The target is an ATP-binding protein from Bacteroidota.

Target sequence: MPGIYQTIKKMQNEGALLVYTGEVNPDVVSRLLQLAEDKLDAGGCPSGVRKRVFHILVECLQNLYHHATPLKIPGMDGTLSESVVQLRSDDTAFYVETGNYLSAANKEKLELYLGRINSLDKDQIREYYKKTMSENGFTAKGGAGLGFIDIARKSEEILVYNFIPLGDDVYFFEFSAKIKL

Starting minibinder sequence: MVEEEYKKVRKENPDDFKGIGMFVEEFIEDLADVFGDDDDKTDKALKGILRALVELLGLDVSDELVEYIVKELKK

A model of the two together, with the target as the first chain:
């Protein structure tokens, strides 16, 4: 499928500390987090930055594990269930980047949600995070609503994303969170 | 007892628990910033997050053990 291969080509692998393509399950998550810890420890970056990067990576993997659902494109064999996860760095920042397939309906909901998050200043993000924690708590299903607001709070940067239309009401969602050094 | 279960699960999954510790430590700081000294809201949030993490990592951890881990991590 063009979506995941296009994302791999667009994601700059130079500076990549970790790259994974495939389905996300607990064994994969455990290995990716272990590798991320080792890479971040070896990199010599400040502890606060390492913790924020690790935190955002956990949130991204949580989103992929619970919300990247297999999709079937009419006229195609099989389902679209693969995700992309990348941790990379340059001289200014770390980047936690993901890709996954979405239905058109989920794309519309997510686009509105991410647009709202990017419209908020730091104080508004903090209040939104607090409201979400107080009202919903943290559950595997409902608590996933923390994902992007928590990522925004930890990143303190504009969330970067794109929806690539693949036809048949299917999109490929690309996401990048930046964590300044 | 739950303390022995904790020691066993940590010994069998050292990298997972290092990751859990790293994530929860940062989240404790966030919750202190948001909830202040409200221990009940903080504990509820930590238990929820830890339950989600153990599921994400495929760990077989009882609810009693989750509560024990929260108490240990807050020390």
């Amino acid at each position: 499928m063009p979506g995941i291969y296009q994302t791999i080509k667009k994601m700059q692998n130079e500076g990549a500390l970790l790259v994974y393509t495939g389905e996300v399950n607990p064994d994969v998550v455990s290995r990716l987090l272990q590798l991320a810890e080792d890479k971040l420890d070896a990199g010599g970056c400040p502890s606060g930055v390492r913790k924020r990067v690790f935190h955002i990576l956990v949130e991204c993997l949580q989103n992929l594990y619970h919300h990247a659902t297999p999709l079937k494109i009419p006229g195609m064999d099989g389902t679209l269930s693969e995700s992309v996860v990348q941790l990379r760095s340059d001289d200014t920042a770390f980047y936690v980047e993901t890709g996954n397939y979405l239905s058109a309906a989920n794309k519309e909901k997510l686009e509105l949600y991410l647009g709202r998050i990017n419209s908020l200043d730091k104080d508004q993000i903090r209040e939104y995070y607090k409201k979400t924690m107080s009202e919903n708590g943290f559950t595997a299903k409902g608590g996933a609503g923390l994902g992007f607001i928590d990522i925004a709070r930890k990143s303190e940067e504009i969330l970067v994303y794109n929806f690539i239309p693949l036809g048949d009401d299917v999109y490929f969602f690309e996401f990048s969170a930046k964590i300044k050094l | 007892m739950v303390e022995e279960e904790y020691k066993k699960v940590r010994k069998e999954n050292p990298d997972d628990f290092k990751g859990i510790g790293m994530f929860v430590e940062e989240f404790i700081e966030d919750l202190a910033d948001v909830f202040g000294d409200d221990d009940d809201k903080t504990d509820k949030a930590l238990k929820g997050i830890l339950r989600a993490l153990v599921e994400l990592l495929g760990l077989d951890v009882s609810d009693e053990l989750v509560e024990y881990i929260v108490k240990e991590l807050k020390k």

All structures and binding outcomes here are computed predictions, with no measurements behind them.

Q: Is a binder with alanine in place of Glu26, glutamine in place of Asp30, valine in place of Glu55 and proline in place of Leu57 affinity-enhancing, affinity-reducing or neutral?

A: Strongly affinity-reducing, by prediction. In the starting design, helix 2 forms salt bridges from Glu26 to target Lys154 and from Asp30 to target Arg153 and Lys154. On helix 3, Glu55 and Leu57 meet target Tyr65 and Ser30. The variant cannot be placed reliably; lost charges or a helix-breaking proline could be responsible. The start remains the baseline, the best design so far.

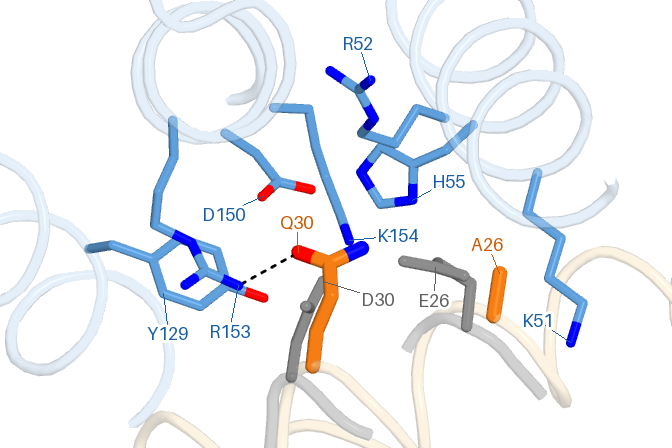
Glutamine in place of Asp30 and alanine in place of Glu26 (old side chains gray, new orange), with target Arg153 and Lys154 (blue). In every panel, a dashed line is a polar contact in that particular model; a bond that most other predictions lack is treated as absent in the text.

Q: How do leucine in place of Phe35 and alanine in place of Glu55 affect predicted binding?

A: Negatively. Phe35 lies against target Lys130 and Met133, whereas leucine only grazes target Ser134. Alanine keeps just faint contact with target Pro26 and Tyr65. The smaller side chains probably cover less surface, and the baseline stands.

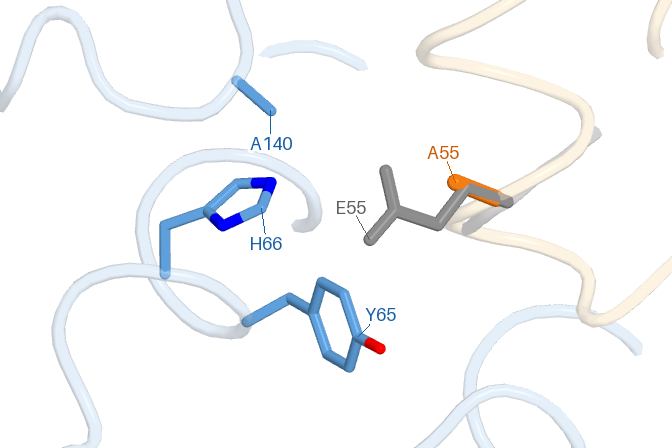
Alanine in place of Glu55, with target Tyr65 and His66.

Q: Are aspartate in place of Val34 and alanine in place of Leu57 predicted to strengthen or weaken binding?

A: Predicted to weaken it greatly. Val34 rests against target Tyr129 and Lys130, and Leu57 against target Ser30. No dependable complex emerges, perhaps because both substitutions remove nonpolar surface. Neither is kept.

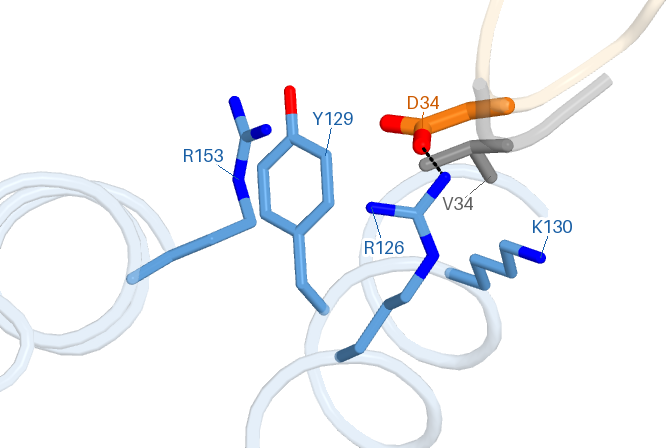
Aspartate in place of Val34, with target Tyr129 and Lys130.

Q: What do glycine in place of Asp16, isoleucine in place of Leu31 and threonine in place of Val34 do to affinity?

A: They lower predicted affinity. Asp16's hydrogen bond to target Ser30 disappears, as does Leu31's light contact with target Tyr129 and Met133. Threonine still meets target Lys130 but loses Tyr129 and a backbone hydrogen bond. Any of these losses could matter, and the baseline holds.

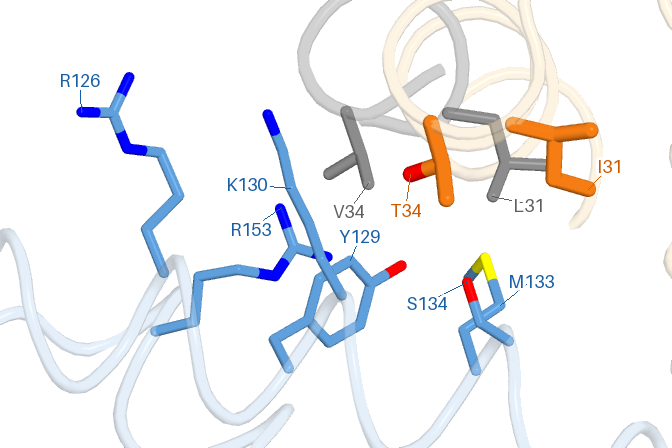
Threonine in place of Val34 and isoleucine in place of Leu31, with target Tyr129, Lys130 and Met133.

Q: Is binding lost, preserved or gained with threonine in place of Gly48, isoleucine in place of Ala52 and asparagine in place of Leu56?

A: Predicted binding declines sharply. Gly48 and Ala52 only skim the target, but Leu56 nestles among target Val29, Gln62 and Tyr65. Polar asparagine may suit that spot poorly, though there is no trustworthy complex to inspect. The variant is dropped.

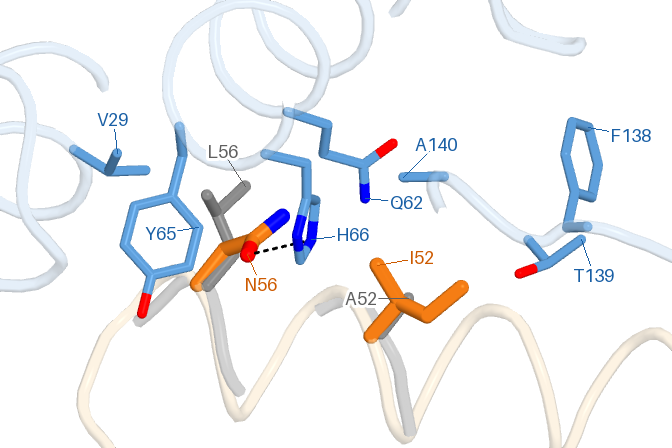
Asparagine in place of Leu56 and isoleucine in place of Ala52, with target Val29, Gln62 and Tyr65.

Q: What happens to binding with arginine in place of Ala52 and phenylalanine in place of Leu53?

A: It is predicted to improve greatly. Both original helix 3 residues make only glancing contact. Arginine reaches target His66 and hydrogen-bonds to target His67 and the Gly143 backbone. Phenylalanine settles against target Leu33 and Val58, plausibly filling a nonpolar patch better than leucine. Both enter the baseline.

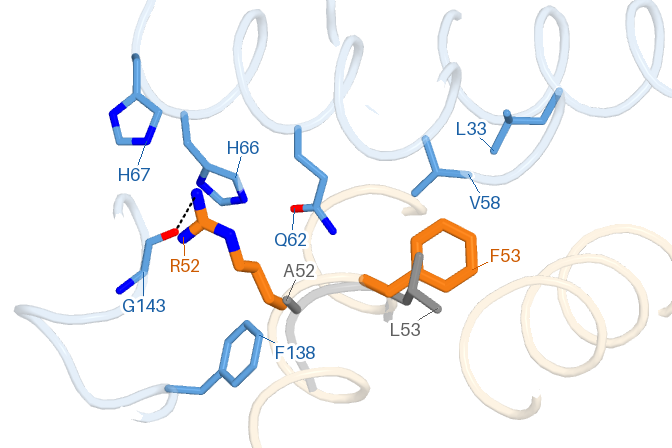
Arginine in place of Ala52 and phenylalanine in place of Leu53, with target Leu33, Val58, His66 and Gly143.

Q: Taken together, are aspartate in place of Glu26, aspartate in place of Arg52 and alanine in place of Glu55 affinity-enhancing, affinity-reducing or neutral?

A: Neutral, as modelled. Asp26 keeps the salt bridge to target Lys154 and trades target Lys51 for a hydrogen bond to His55. Asp52 meets target Lys141 instead of arginine's partners, and Ala55 gives up target Tyr65 and His66. This tolerance suggests that Phe53 mattered more in the previous round. The baseline is unchanged.

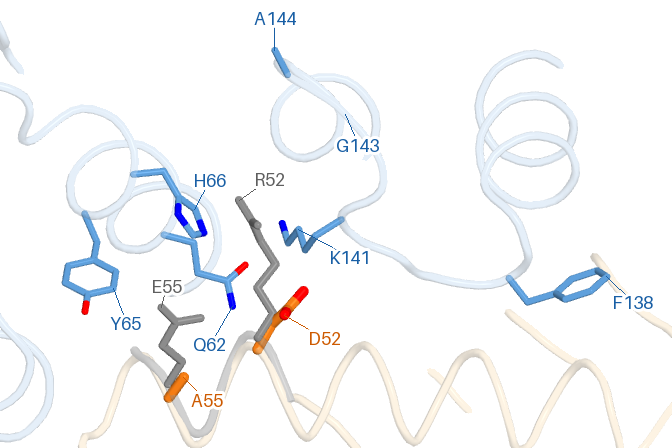
Aspartate in place of Arg52 and alanine in place of Glu55, with target Tyr65, His66 and Lys141.

Q: What is the predicted effect on binding of leucine in place of Gly19, methionine in place of Phe27, glutamine in place of Leu31 and leucine in place of Val34?

A: Positive. Where glycine has no side chain, Leu19 reaches target Leu33, Gln34 and Phe54. Met27 retains target His55, Gln31 exchanges contact with target Met133 for a hydrogen bond to Tyr129, and Leu34 adds target Arg126 and Arg153. Fuller packing along helix 2 may explain the gain. All four are carried forward.

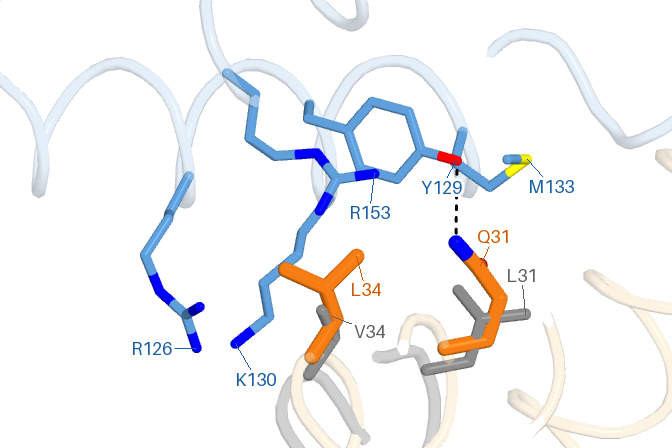
Leucine in place of Val34 and glutamine in place of Leu31, with target Arg126, Tyr129 and Arg153, the old binder overlaid on the new pose.

Q: Are glutamine in place of Met27 and serine in place of Arg52 expected to strengthen or weaken binding?

A: Neither; predicted binding stays about the same. Glutamine hydrogen-bonds to target His55, perhaps making up for methionine's packing there. Serine only brushes arginine's partners, target Gln62 and Ala140. The baseline stays.

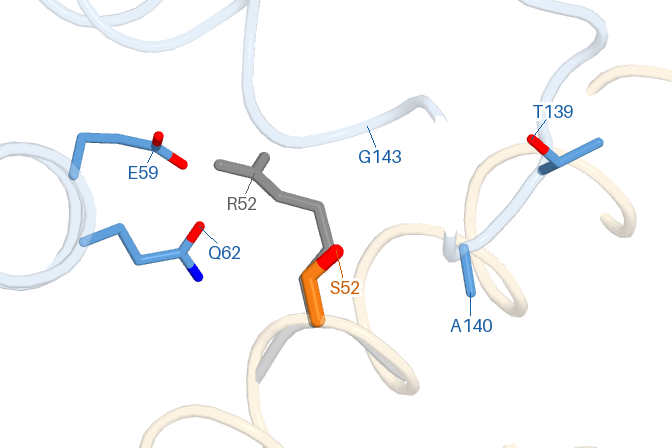
Serine in place of Arg52, with target Gln62 and Ala140.

Q: What do isoleucine in place of Met22, isoleucine in place of Glu26 and alanine in place of Val66 do to affinity?

A: They raise predicted affinity. Ile22 keeps target Glu37, Ile26 keeps target Lys51, and both gain target Phe54. Glu26's salt bridge to target Lys154 goes, while binder Glu29 forms one with target Lys51. Covering the aromatic ring plausibly helps; position 66, on helix 4, has no lasting target contact either way. All three join the baseline.

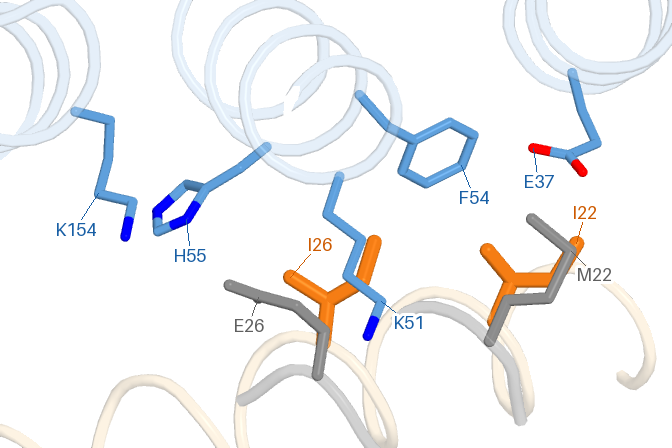
Isoleucines in place of Glu26 and Met22, with target Glu37, Lys51 and Phe54.

Q: Is binding lost, preserved or gained with leucine in place of Ile22, arginine in place of Glu29 and phenylalanine in place of Leu56?

A: Predicted binding declines. Leu22 and Phe56 keep their predecessors' partners, but arginine forfeits the salt bridge to target Lys51, and binder Arg52 loses a backbone hydrogen bond to target Gln62. Charge reversal is one possible cause, extra bulk at 56 another. None is retained.

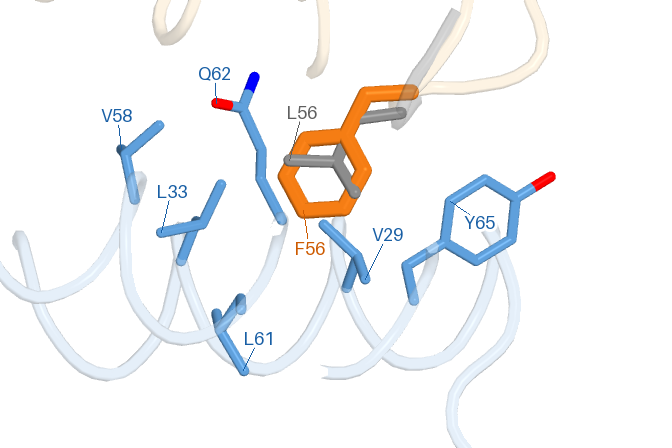
Phenylalanine in place of Leu56, with target Val29, Leu61, Gln62 and Tyr65.

Q: What happens to binding with tyrosine in place of Gln31 and threonine in place of Gly48?

A: Computed binding is roughly unchanged. Tyrosine preserves the hydrogen bond to target Tyr129 and adds packing there, while threonine reaches target Met133. Binder Leu34 loses target Arg153 and its backbone hydrogen bond to target Lys130, possibly cancelling the gains. The baseline holds.

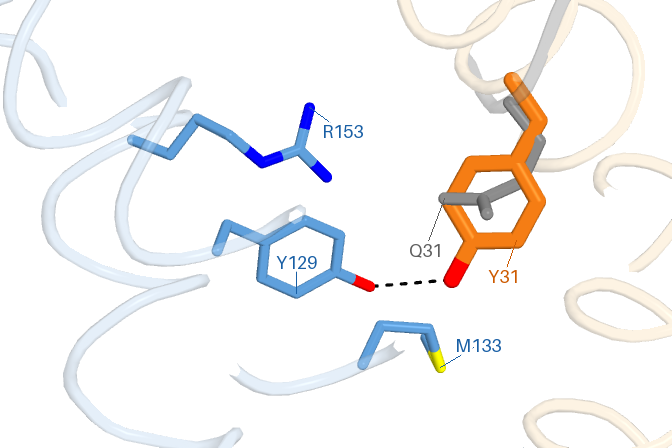
Tyrosine in place of Gln31, with target Tyr129 and Met133.

Q: Is pairing asparagine in place of Asp30 with tyrosine in place of Leu56 affinity-enhancing, affinity-reducing or neutral?

A: Strongly affinity-reducing, as computed. Asparagine lacks the charge that pairs Asp30 with target Arg153 and Lys154, and tyrosine may crowd leucine's site beside target Val29 and Leu61. With no reliable bound arrangement, both explanations remain inferences. The pair is discarded.

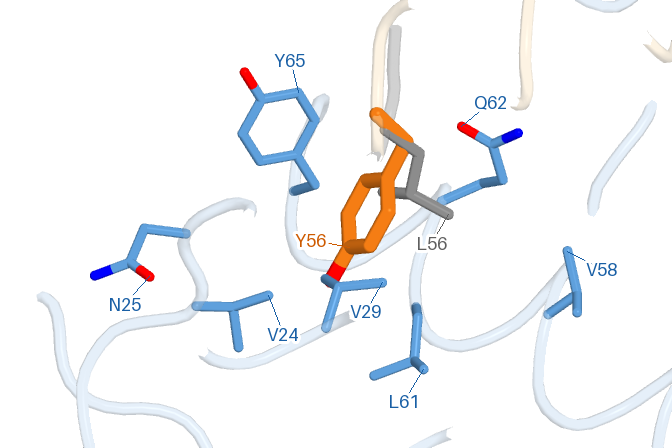
Tyrosine in place of Leu56, overlaid on the earlier design's pose, with target Val29, Leu61 and Tyr65.

Q: What is the predicted effect on binding of isoleucine in place of Ala45 and serine in place of Arg52?

A: Neutral. Position 45 switches from target Phe138 to Met133. Serine sheds arginine's hydrogen bonds to target Gln62 and Gly143, again suggesting that Arg52 is dispensable. The baseline is unchanged.

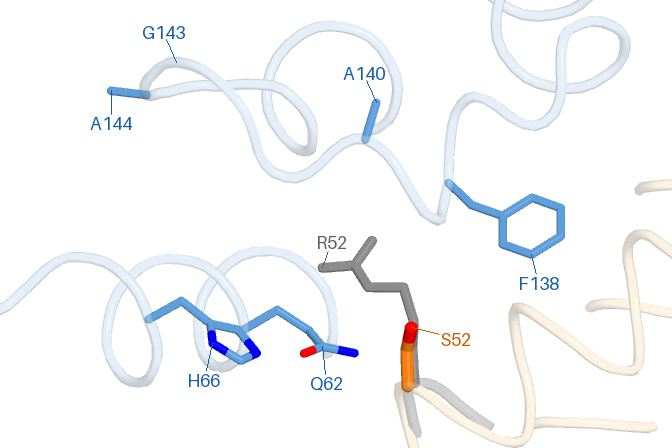
Serine in place of Arg52, with target Gln62, Phe138 and Gly143.

Q: Are alanine in place of Val2 and arginine in place of Lys8 predicted to strengthen or weaken binding?

A: Neither; modelled binding is about level. Both positions lie on helix 1 and lack persistent target contact before and after, which probably explains the result. Neither is adopted.

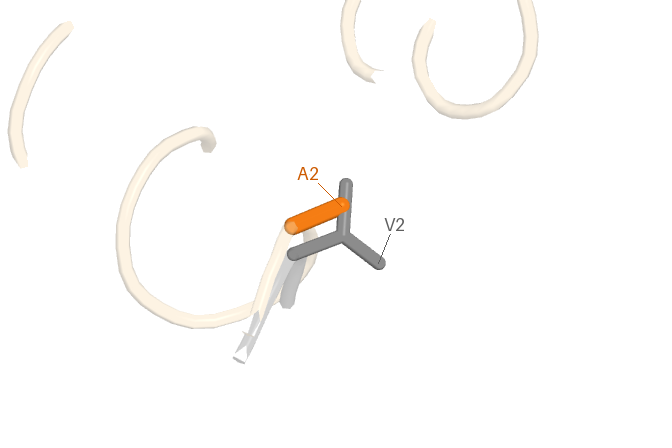
Alanine in place of Val2, with no target residue near enough to draw.

Q: What do valine in place of Ile26, leucine in place of Phe35, leucine in place of Lys44 and tryptophan in place of Phe53 do to affinity?

A: They lower expected affinity. Val26 loses target Phe54, and both leucines let go of target Phe138, with Leu35 also leaving target Lys130. Tryptophan keeps target Val58 and hydrogen-bonds to target Glu59, but trades target Leu33 for His55. Lost nonpolar contact may outweigh the new bond. The baseline stands.

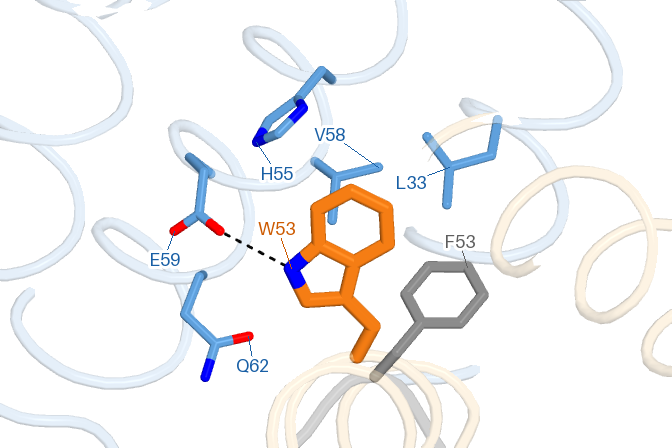
Tryptophan in place of Phe53, with target Leu33, His55, Val58 and Glu59.

Q: Is binding lost, preserved or gained with glutamate in place of Asp30, lysine in place of Arg51 and isoleucine in place of Phe53?

A: Predicted binding declines. Glutamate keeps the salt bridges to target Arg153 and Lys154, and Arg51 has little contact to lose. Isoleucine leaves target Leu33 and only grazes Val58, so the missing ring is a likely cause, though it is not tested alone. The variant is set aside.

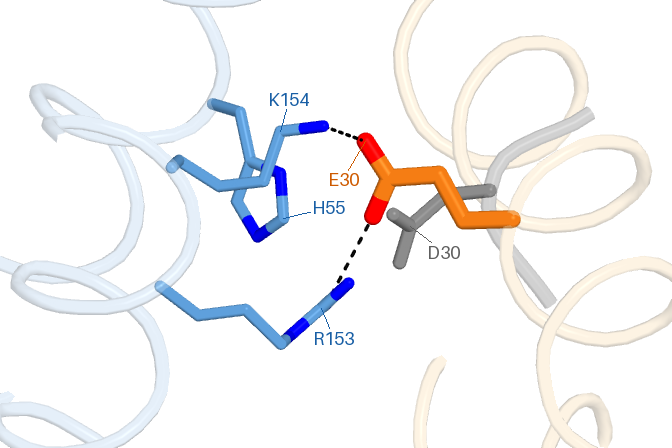
Glutamate in place of Asp30, with target His55, Arg153 and Lys154.

The best design overall comes from round ten and is predicted to bind far better than the start. It carries Leu19, Ile22, Ile26, Met27, Gln31, Leu34, Arg52, Phe53 and Ala66.

Final sequence: MVEEEYKKVRKENPDDFKLIGIFVEIMIEDQADLFGDDDDKTDKALKGILRRFVELLGLDVSDELAEYIVKELKK

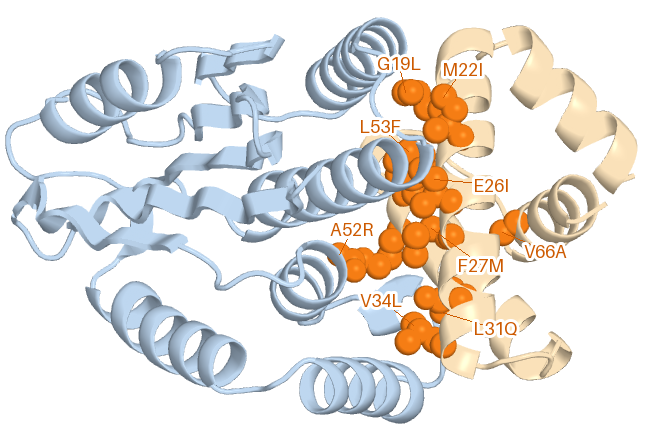
The final complex, with the target pale blue, the binder pale orange and the substituted side chains as orange spheres.

The predictions favor a binder whose helices 2 and 3 cover the target's nonpolar surface, although substitutions always come in groups and individual roles are inferred. They favor aliphatic side chains at 19, 22 and 26 around target Leu33 and Phe54, phenylalanine at 53 against target Leu33 and Val58, and leucine at 56 beside target Val29, Leu61 and Tyr65. Leu34 and Phe35 suit the surface around target Lys130. An acid at 30 complements target Arg153 and Lys154, and another at 29 complements target Lys51.

Binder positions 2, 8, 27 and 52 appear tolerant. The changes to avoid are those found in variants with weaker predicted binding: neutralizing 30, reversing the charge at 29, making 34 polar, shrinking 35, replacing Phe53 or Leu56, and putting proline or alanine at 57.